# Side-chain changes in a minibinder against an ASCH domain-containing protein

The target is an ASCH domain-containing protein from Erwiniaceae.

Target sequence: MQYLEIVPRLIPAVRNGTKRHTIRWQEGAVRCGPLTYINQQDPSERLVVWVTEVKTMSLSQAADYLGMSAEWPDPIMLAGMREHYPAIELDSAVVIIHHLSPAATQARFDAGDV

Starting binder sequence: NVNLEGLSPEELEKELMRMELAKYTKRYKEYQKELKKHPDDEKLQKEFRKVVRKMVKKFKPFPDQIA

Backbone model:
Amino acid sequence: MQYLEIVPRLIPAVRNGTKRHTIRWQEGAVRCGPLTYINQQDPSERLVVWVTEVKTMSLSQAADYLGMSAEWPDPIMLAGMREHYPAIELDSAVVIIHHLSPAATQARFDAGDV
Amino acid sequence: NVNLEGLSPEELEKELMRMELAKYTKRYKEYQKELKKHPDDEKLQKEFRKVVRKMVKKFKPFPDQIA
Repeated sequence: MQYLEIVPRLIPAVRNGTKRHTIRWQEGAVRCGPLTYINQQDPSERLVVWVTEVKTMSLSQAADYLGMSAEWPDPIMLAGMREHYPAIELDSAVVIIHHLSPAATQARFDAGDV
Repeated sequence: NVNLEGLSPEELEKELMRMELAKYTKRYKEYQKELKKHPDDEKLQKEFRKVVRKMVKKFKPFPDQIA
């Protein structure tokens, strides 16, 4: 069973399906399949998503890869990531984990793809 | 050229912030280019750090959405 902690402010976007990825640095390996997000501030709050793809790249490439270059230029990306990983640099190798929404994940379980 | 009509108030605010952020991003890149030419210029270094600080502070919630 794979788990990731998530800050509370990002949970609404995961729940409503607008956040379909997460960017991680120096955390445990994640594989395709079920993943549980755990609220960092309330471990009883959890969301199950389905990981569809895991990619590794330099943080400097991540915004363009995600189609967010207009919103996440380097100073914005670095500031946001450093709130989670104070030592991260633009040349750090990050893992981008793509996943379905919780609703689409439930639909996949209901279809018997477990 | 995003069509601004029909956007919700929240979507419009975000799009206007994106447009203004593009101006700061251009300025940031221009300062980077000039610093490569004059790496020891303390006035340029100070102005560059000011642009970076303004970008991060002025354009929340964008960094708050990352990770």

All structures and changes in binding described here are computed predictions, not measurements.

## 1. K14->R/F62->E

With K14->R/F62->E, the modelled interface deteriorates. Binder F62, in helix 3, grazes target E71, W72 and I76, whereas the glutamate finds no stable partner, and position 14 in helix 1 is unengaged before and after. Placing an acid near target E71 may be unfavorable, and a new salt bridge between binder K60 and target E83 does not compensate. The starting design remains the running best.

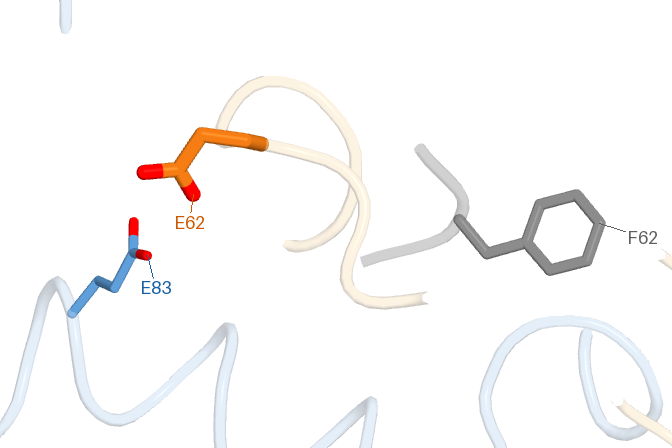
Binder F62->E and target E83, with the old binder laid onto the new pose, the old side chain gray, the new one orange and the target blue. Dashes in these pictures mark polar contacts in a single prediction; some don't hold up in repeat predictions, and the text doesn't count them.

## 2. M55->Q/V56->I

The M55->Q/V56->I variant is predicted to bind far more weakly. In the running best, these helix 2 residues make nonpolar contacts, M55 with target P73 and P75, and V56 with target A79. The variant cannot be placed reliably on the target, so its contacts are unknown. A polar amide may suit the proline rings poorly, or the larger isoleucine may crowd the alanine.

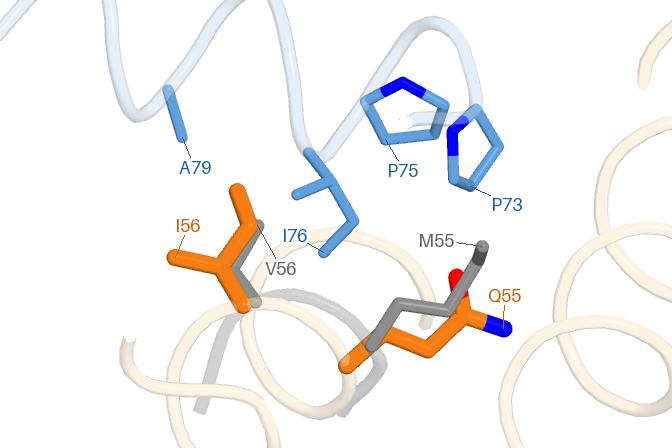
Binder M55->Q/V56->I with target P73, P75, I76 and A79.

## 3. Q65->M/I66->M

Introducing Q65->M/I66->M makes the modelled interface deteriorate sharply. Binder I66, in the terminal loop, nestles among target W72, I76, M77, G80 and M81 and has a backbone hydrogen bond to H84. In the variant, binder M65 takes over much of this patch, while M66 touches target G80, M81 and H84 without the hydrogen bond. Binder A67 also loses its backbone bond to target K19. Flexible methionines may hold the tail less precisely than a branched isoleucine.

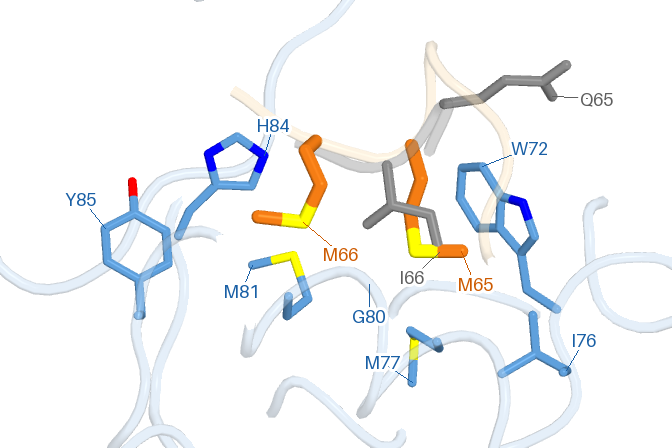
Binder Q65->M/I66->M with target W72, I76, M77, G80, M81, H84 and Y85.

## 4. T25->W/F59->M

Much weaker binding is predicted for T25->W/F59->M. Binder T25, in helix 1, rests against target P73, and the binder's loop residue F59 only skims target I76. No trustworthy arrangement of the complex emerges for the variant. Tryptophan may be too bulky for the space that threonine occupies, although its effect cannot be separated from that of the methionine.

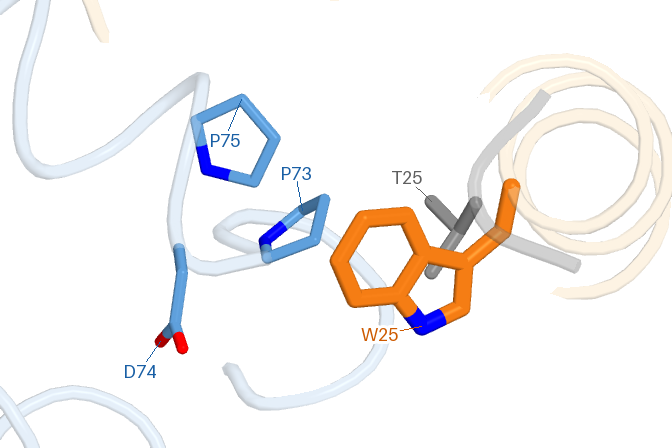
Binder T25->W with target P73, D74 and P75.

## 5. F62->E/I66->V

The F62->E/I66->V variant is predicted to bind more weakly. Glutamate again gives up the light contacts of binder F62. Valine at 66 still meets target W72, M77, G80 and M81, but loses I76 and the backbone hydrogen bond to H84. Being one carbon smaller, it plausibly fills this hydrophobic patch less completely, though either mutation could account for the loss.

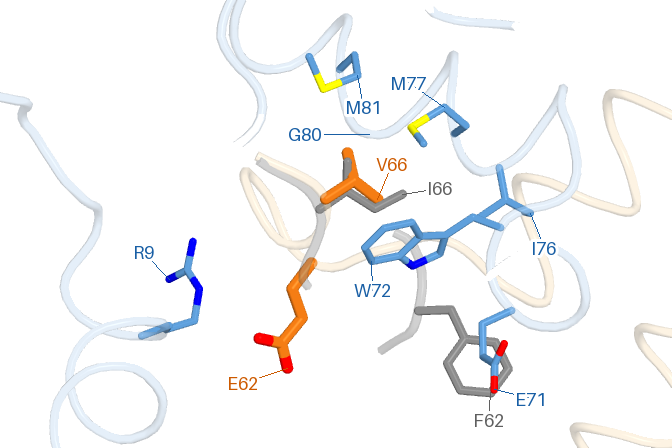
Binder F62->E/I66->V with target R9, E71, W72, I76, M77, G80 and M81.

## 6. K29->E/F62->M

When K29->E/F62->M is introduced, the modelled interface deteriorates. Binder position 29, in helix 1, has no lasting contact as either lysine or glutamate. Methionine at 62 fails to keep the phenylalanine's glancing contacts with target E71, W72 and I76. This suggests that hydrophobicity alone does not replace the ring, although the charge reversal at 29 could also matter indirectly.

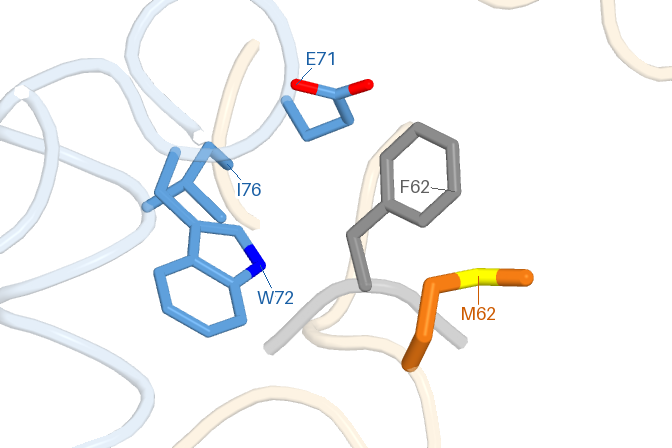
Binder F62->M with target E71, W72 and I76.

## 7. K14->R/R53->E

With K14->R/R53->E, the modelled interface improves. Binder R14 forms a salt bridge with target E71, a loop residue that the lysine does not engage, while position 53 in helix 2 has no stable target contact in either form. Arginine's long reach and broad guanidinium group suit a carboxylate. However, the same arginine makes no bridge in variant 1, so its behavior seems to depend on context, and R53->E may contribute. Both mutations are carried forward in the new running best.

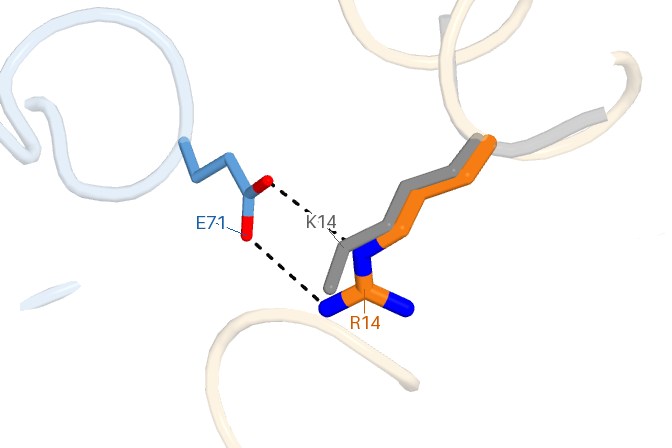
Binder K14->R with target E71.

## 8. R14->N/L21->F

The R14->N/L21->F variant is predicted to bind far more weakly. The short, neutral asparagine loses the salt bridge to target E71. Phenylalanine at 21 touches target E71, P73 and I76, as leucine does, but binder R18 and F62 let go of E71, and binder T25 leaves P73. The larger ring may displace helix 1. New contacts from binder V56 to target P75 and from binder K60 to target E83 do not offset this.

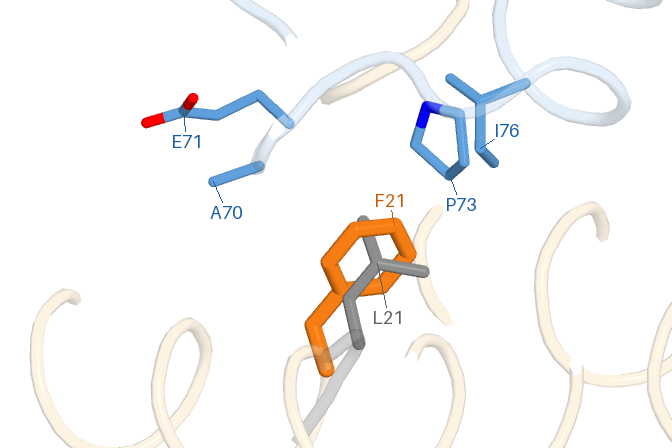
Binder L21->F with target A70, E71, P73 and I76.

## 9. R14->K/F62->N

Weaker binding is predicted for R14->K/F62->N. In the running best, binder R14 pairs with target E71 and binder F62 leans against it; neither replacement holds a stable contact. Binder R18 also leaves E71, and binder D64 loses its backbone hydrogen bond to target R9. Nearby, binder P61 replaces P63 against target I76, which suggests that helix 3 settles differently without the aromatic ring.

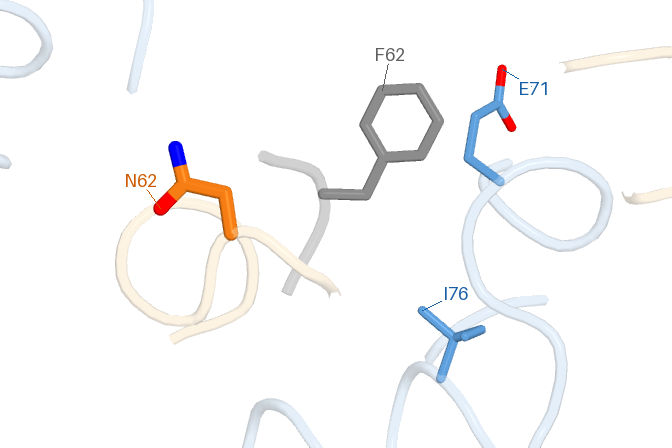
Binder F62->N with target E71 and I76.

## 10. F59->D/P63->K

Under F59->D/P63->K, the modelled interface deteriorates. Lysine at 63, in helix 3, keeps the proline's contact with target I76 and adds A79, G80 and a salt bridge to E83. Aspartate at 59, however, presses a charge against the hydrophobic I76, which may carry a desolvation cost. In helix 1, binder R14 loses target E71 and binder T25 loses target P73, so the local gains come with losses elsewhere.

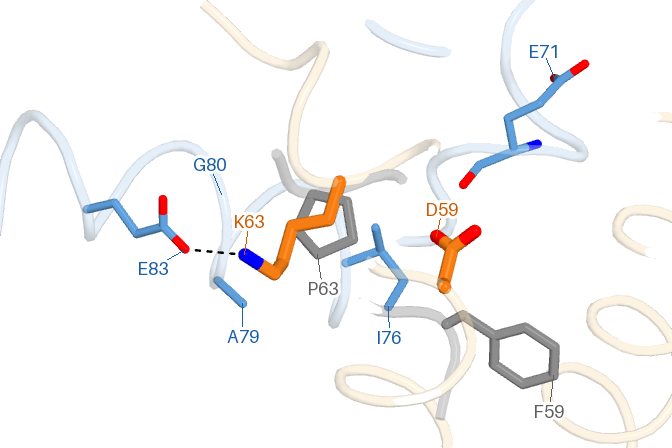
Binder F59->D/P63->K with target E71, I76, A79, G80 and E83.

## 11. L21->I/A67->R

The L21->I/A67->R variant is predicted to bind much more weakly. Isoleucine at 21 retains target P73 but gives up E71 and I76. The terminal arginine adds a backbone bond to target I23, a salt bridge to E27 and a hydrogen bond to Y85, yet lies close to the positively charged target R24. Binder I66 also loses its backbone bond to target H84. Repulsion, a shifted tail or a poorer fit at 21 may outweigh the added bonds.

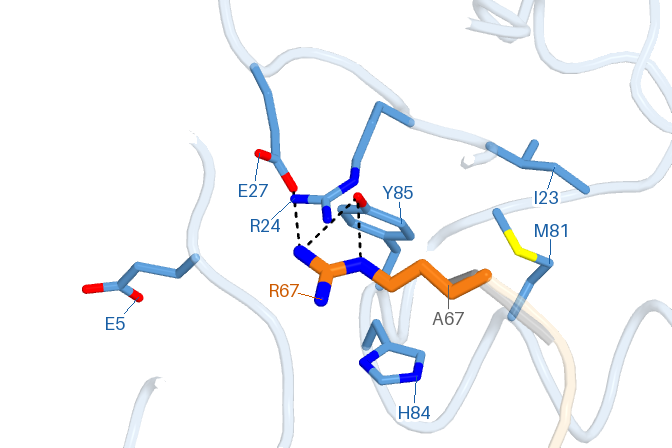
Binder A67->R with target E5, I23, R24, E27, M81, H84 and Y85.

## 12. Y28->F/F62->K

With Y28->F/F62->K, the modelled interface deteriorates markedly. Without its hydroxyl, the ring at 28 in helix 1 still lies against target D74 and P75. Lysine at 62 makes no lasting contact, despite carrying the charge opposite to target E71. Binder R14 and R18 both disengage from E71, and binder P63 leaves target I76. This fits a supporting role for F62, although the missing hydroxyl cannot be excluded as a cause.

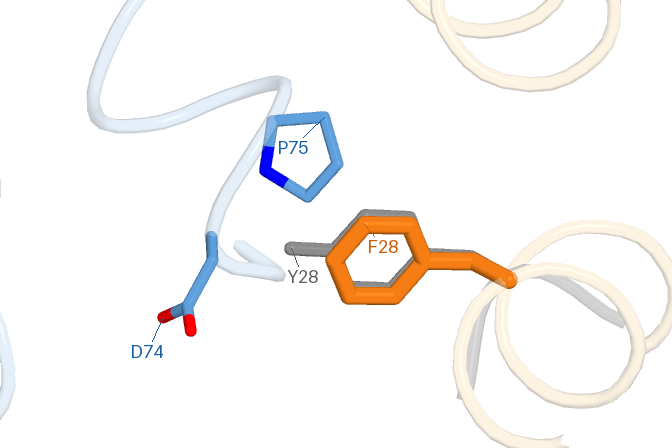
Binder Y28->F with target D74 and P75.

## 13. F48->K/P63->V

The F48->K/P63->V variant is predicted to bind more tightly. Valine at 63 keeps target I76 and also reaches A79, while position 48 in helix 2 has no stable target contact before or after. Salt bridges appear from binder K60 to target E83 and from binder D64 to target R9, and binder Q65 settles against target W72. A compact nonpolar residue free of proline's backbone constraint may seat helix 3 better, though the two mutations are not tested separately. Both pass into the new running best.

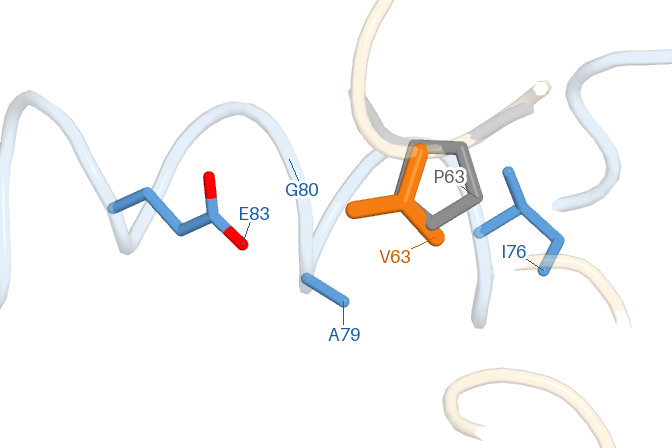
Binder P63->V with target I76, A79, G80 and E83.

## 14. M55->E/D64->E

Far weaker binding is predicted for M55->E/D64->E. Glutamate at 55 abandons the methionine's contact with target P75. At 64, in helix 3, the longer acid still touches target R9 and keeps the backbone hydrogen bond, but loses the salt bridge; it also no longer sits near the like-charged target E83. Together with variant 2, this suggests that position 55 needs a nonpolar side chain, although each case includes a second mutation.

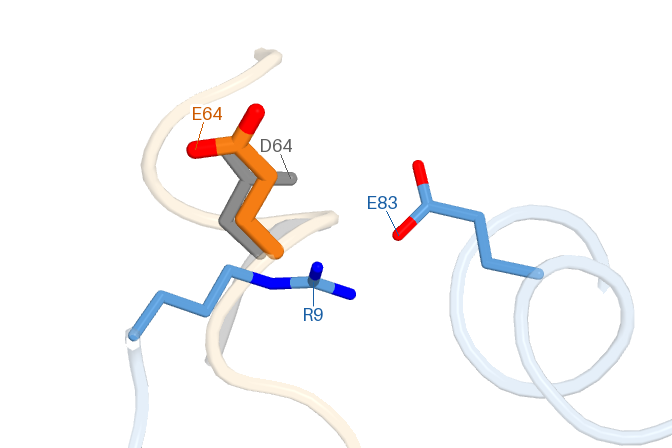
Binder D64->E with target R9 and E83.

## 15. R14->K/R18->T

With R14->K/R18->T, the modelled interface is essentially unchanged in quality. Both helix 1 arginines form salt bridges with target E71 in the running best, whereas K14 only brushes it and T18 touches target A70. These bridges therefore seem dispensable in this background, perhaps because water competes for the charges or because the threonine contact compensates. Neither mutation is kept.

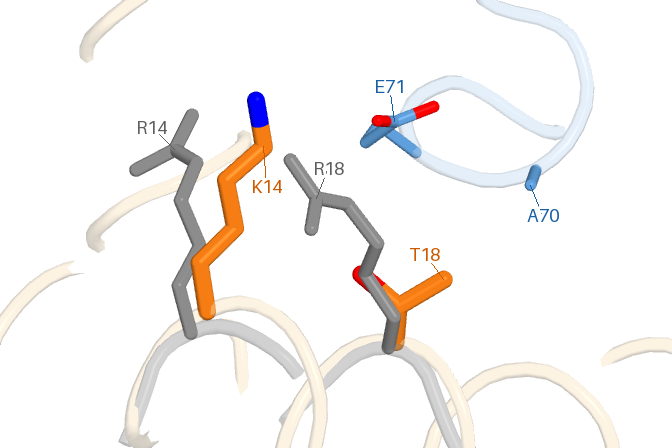
Binder R14->K/R18->T with target A70 and E71.

## 16. R18->Y/Y28->I

The R18->Y/Y28->I variant is predicted to bind more weakly. Tyrosine at 18 stays against target E71, exchanging the salt bridge for a hydrogen bond. Isoleucine at 28 still touches target P75, but binder V52 loses that proline, while binder M55 gains target I76. Since variant 15 tolerates losing R18, removal of the broad aromatic face at 28 is the likelier cause, though a bulky ring at 18 may have its own cost.

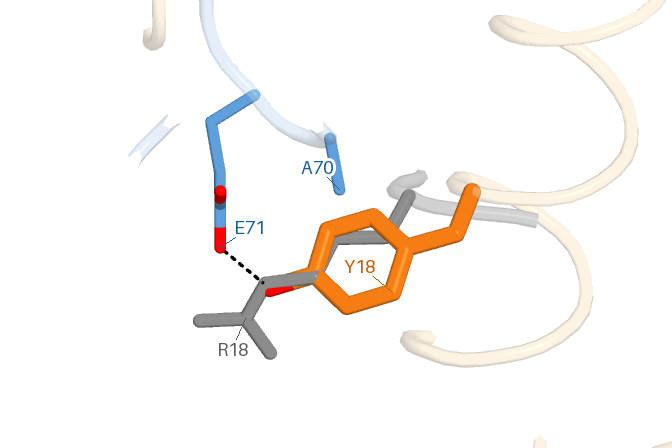
Binder R18->Y with target A70 and E71.

## 17. F59->Y/D64->T

After F59->Y/D64->T, the modelled interface deteriorates. Tyrosine at 59 skims target I76 much as phenylalanine does. Threonine at 64 preserves the backbone hydrogen bond to target R9 but loses the salt bridge and close packing, and binder Q65 no longer rests on target W72. As in variant 14, relieving the repulsion from target E83 apparently fails to repay what is lost.

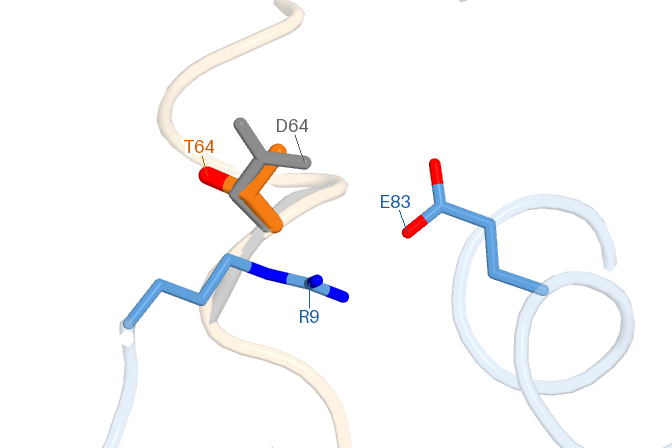
Binder D64->T with target R9 and E83.

## 18. T25->I/K60->E

Predicted binding stays about the same with T25->I/K60->E. Isoleucine at 25 extends the threonine's contact from target P73 to P75, while glutamate at 60, in helix 3, forfeits the salt bridge to target E83. Binder R18, M55 and F62 gain contacts with target A70, I76 and W72, respectively, and binder Q65 releases W72. Gains and losses may cancel, and neither mutation is kept.

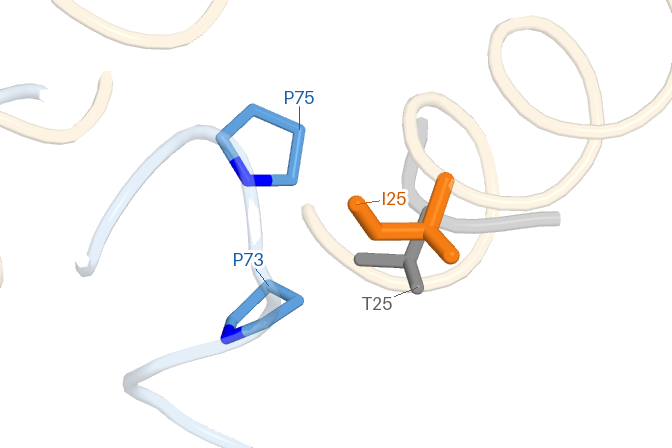
Binder T25->I with target P73 and P75.

## The final design and the target's preferences

The best design overall is variant 13, which carries K14->R/F48->K/R53->E/P63->V and is predicted to bind far more tightly than the starting design, with a confidently modelled interface.

Final binder sequence: NVNLEGLSPEELERELMRMELAKYTKRYKEYQKELKKHPDDEKLQKEKRKVVEKMVKKFKPFVDQIA

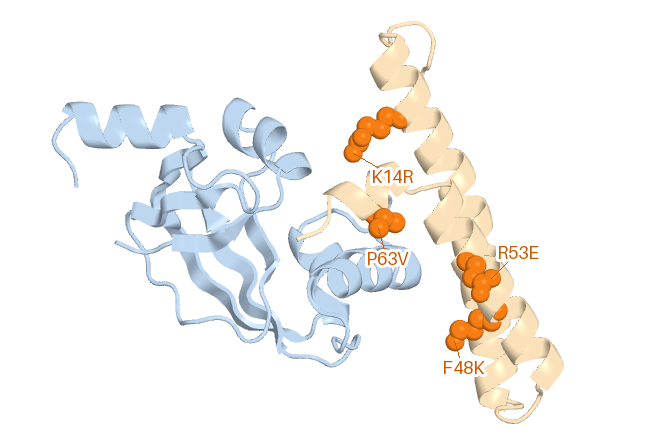
The whole final complex, with the target pale blue, the binder pale orange and the side chains that differ from the start as orange spheres.

The predictions favor close nonpolar coverage of the target from W72 to M81, although paired mutations make each positional preference an inference. On the binder, they favor leucine at 21, a modestly sized threonine or isoleucine at 25, tyrosine at 28, and nonpolar V52, M55 and V56, which together cover target P73, P75, I76 and A79. Compact valine suits position 63, and isoleucine at 66 fills the main hydrophobic patch. Phenylalanine is preferred at 62 despite its modest contact, since every variant that replaces it fares worse.

Among polar contacts, the predictions favor aspartate at binder position 64, paired with target R9, and a small terminal alanine whose backbone bonds to target K19, T22 and I23. The salt bridges from binder R14 and R18 to target E71, and from binder K60 to target E83, appear more negotiable. The predictions disfavor larger rings at binder positions 21 and 25, polar or charged residues at 55, and substitutions at 65 to 67 that disturb the tail's backbone hydrogen bonds, even when they add contacts of their own.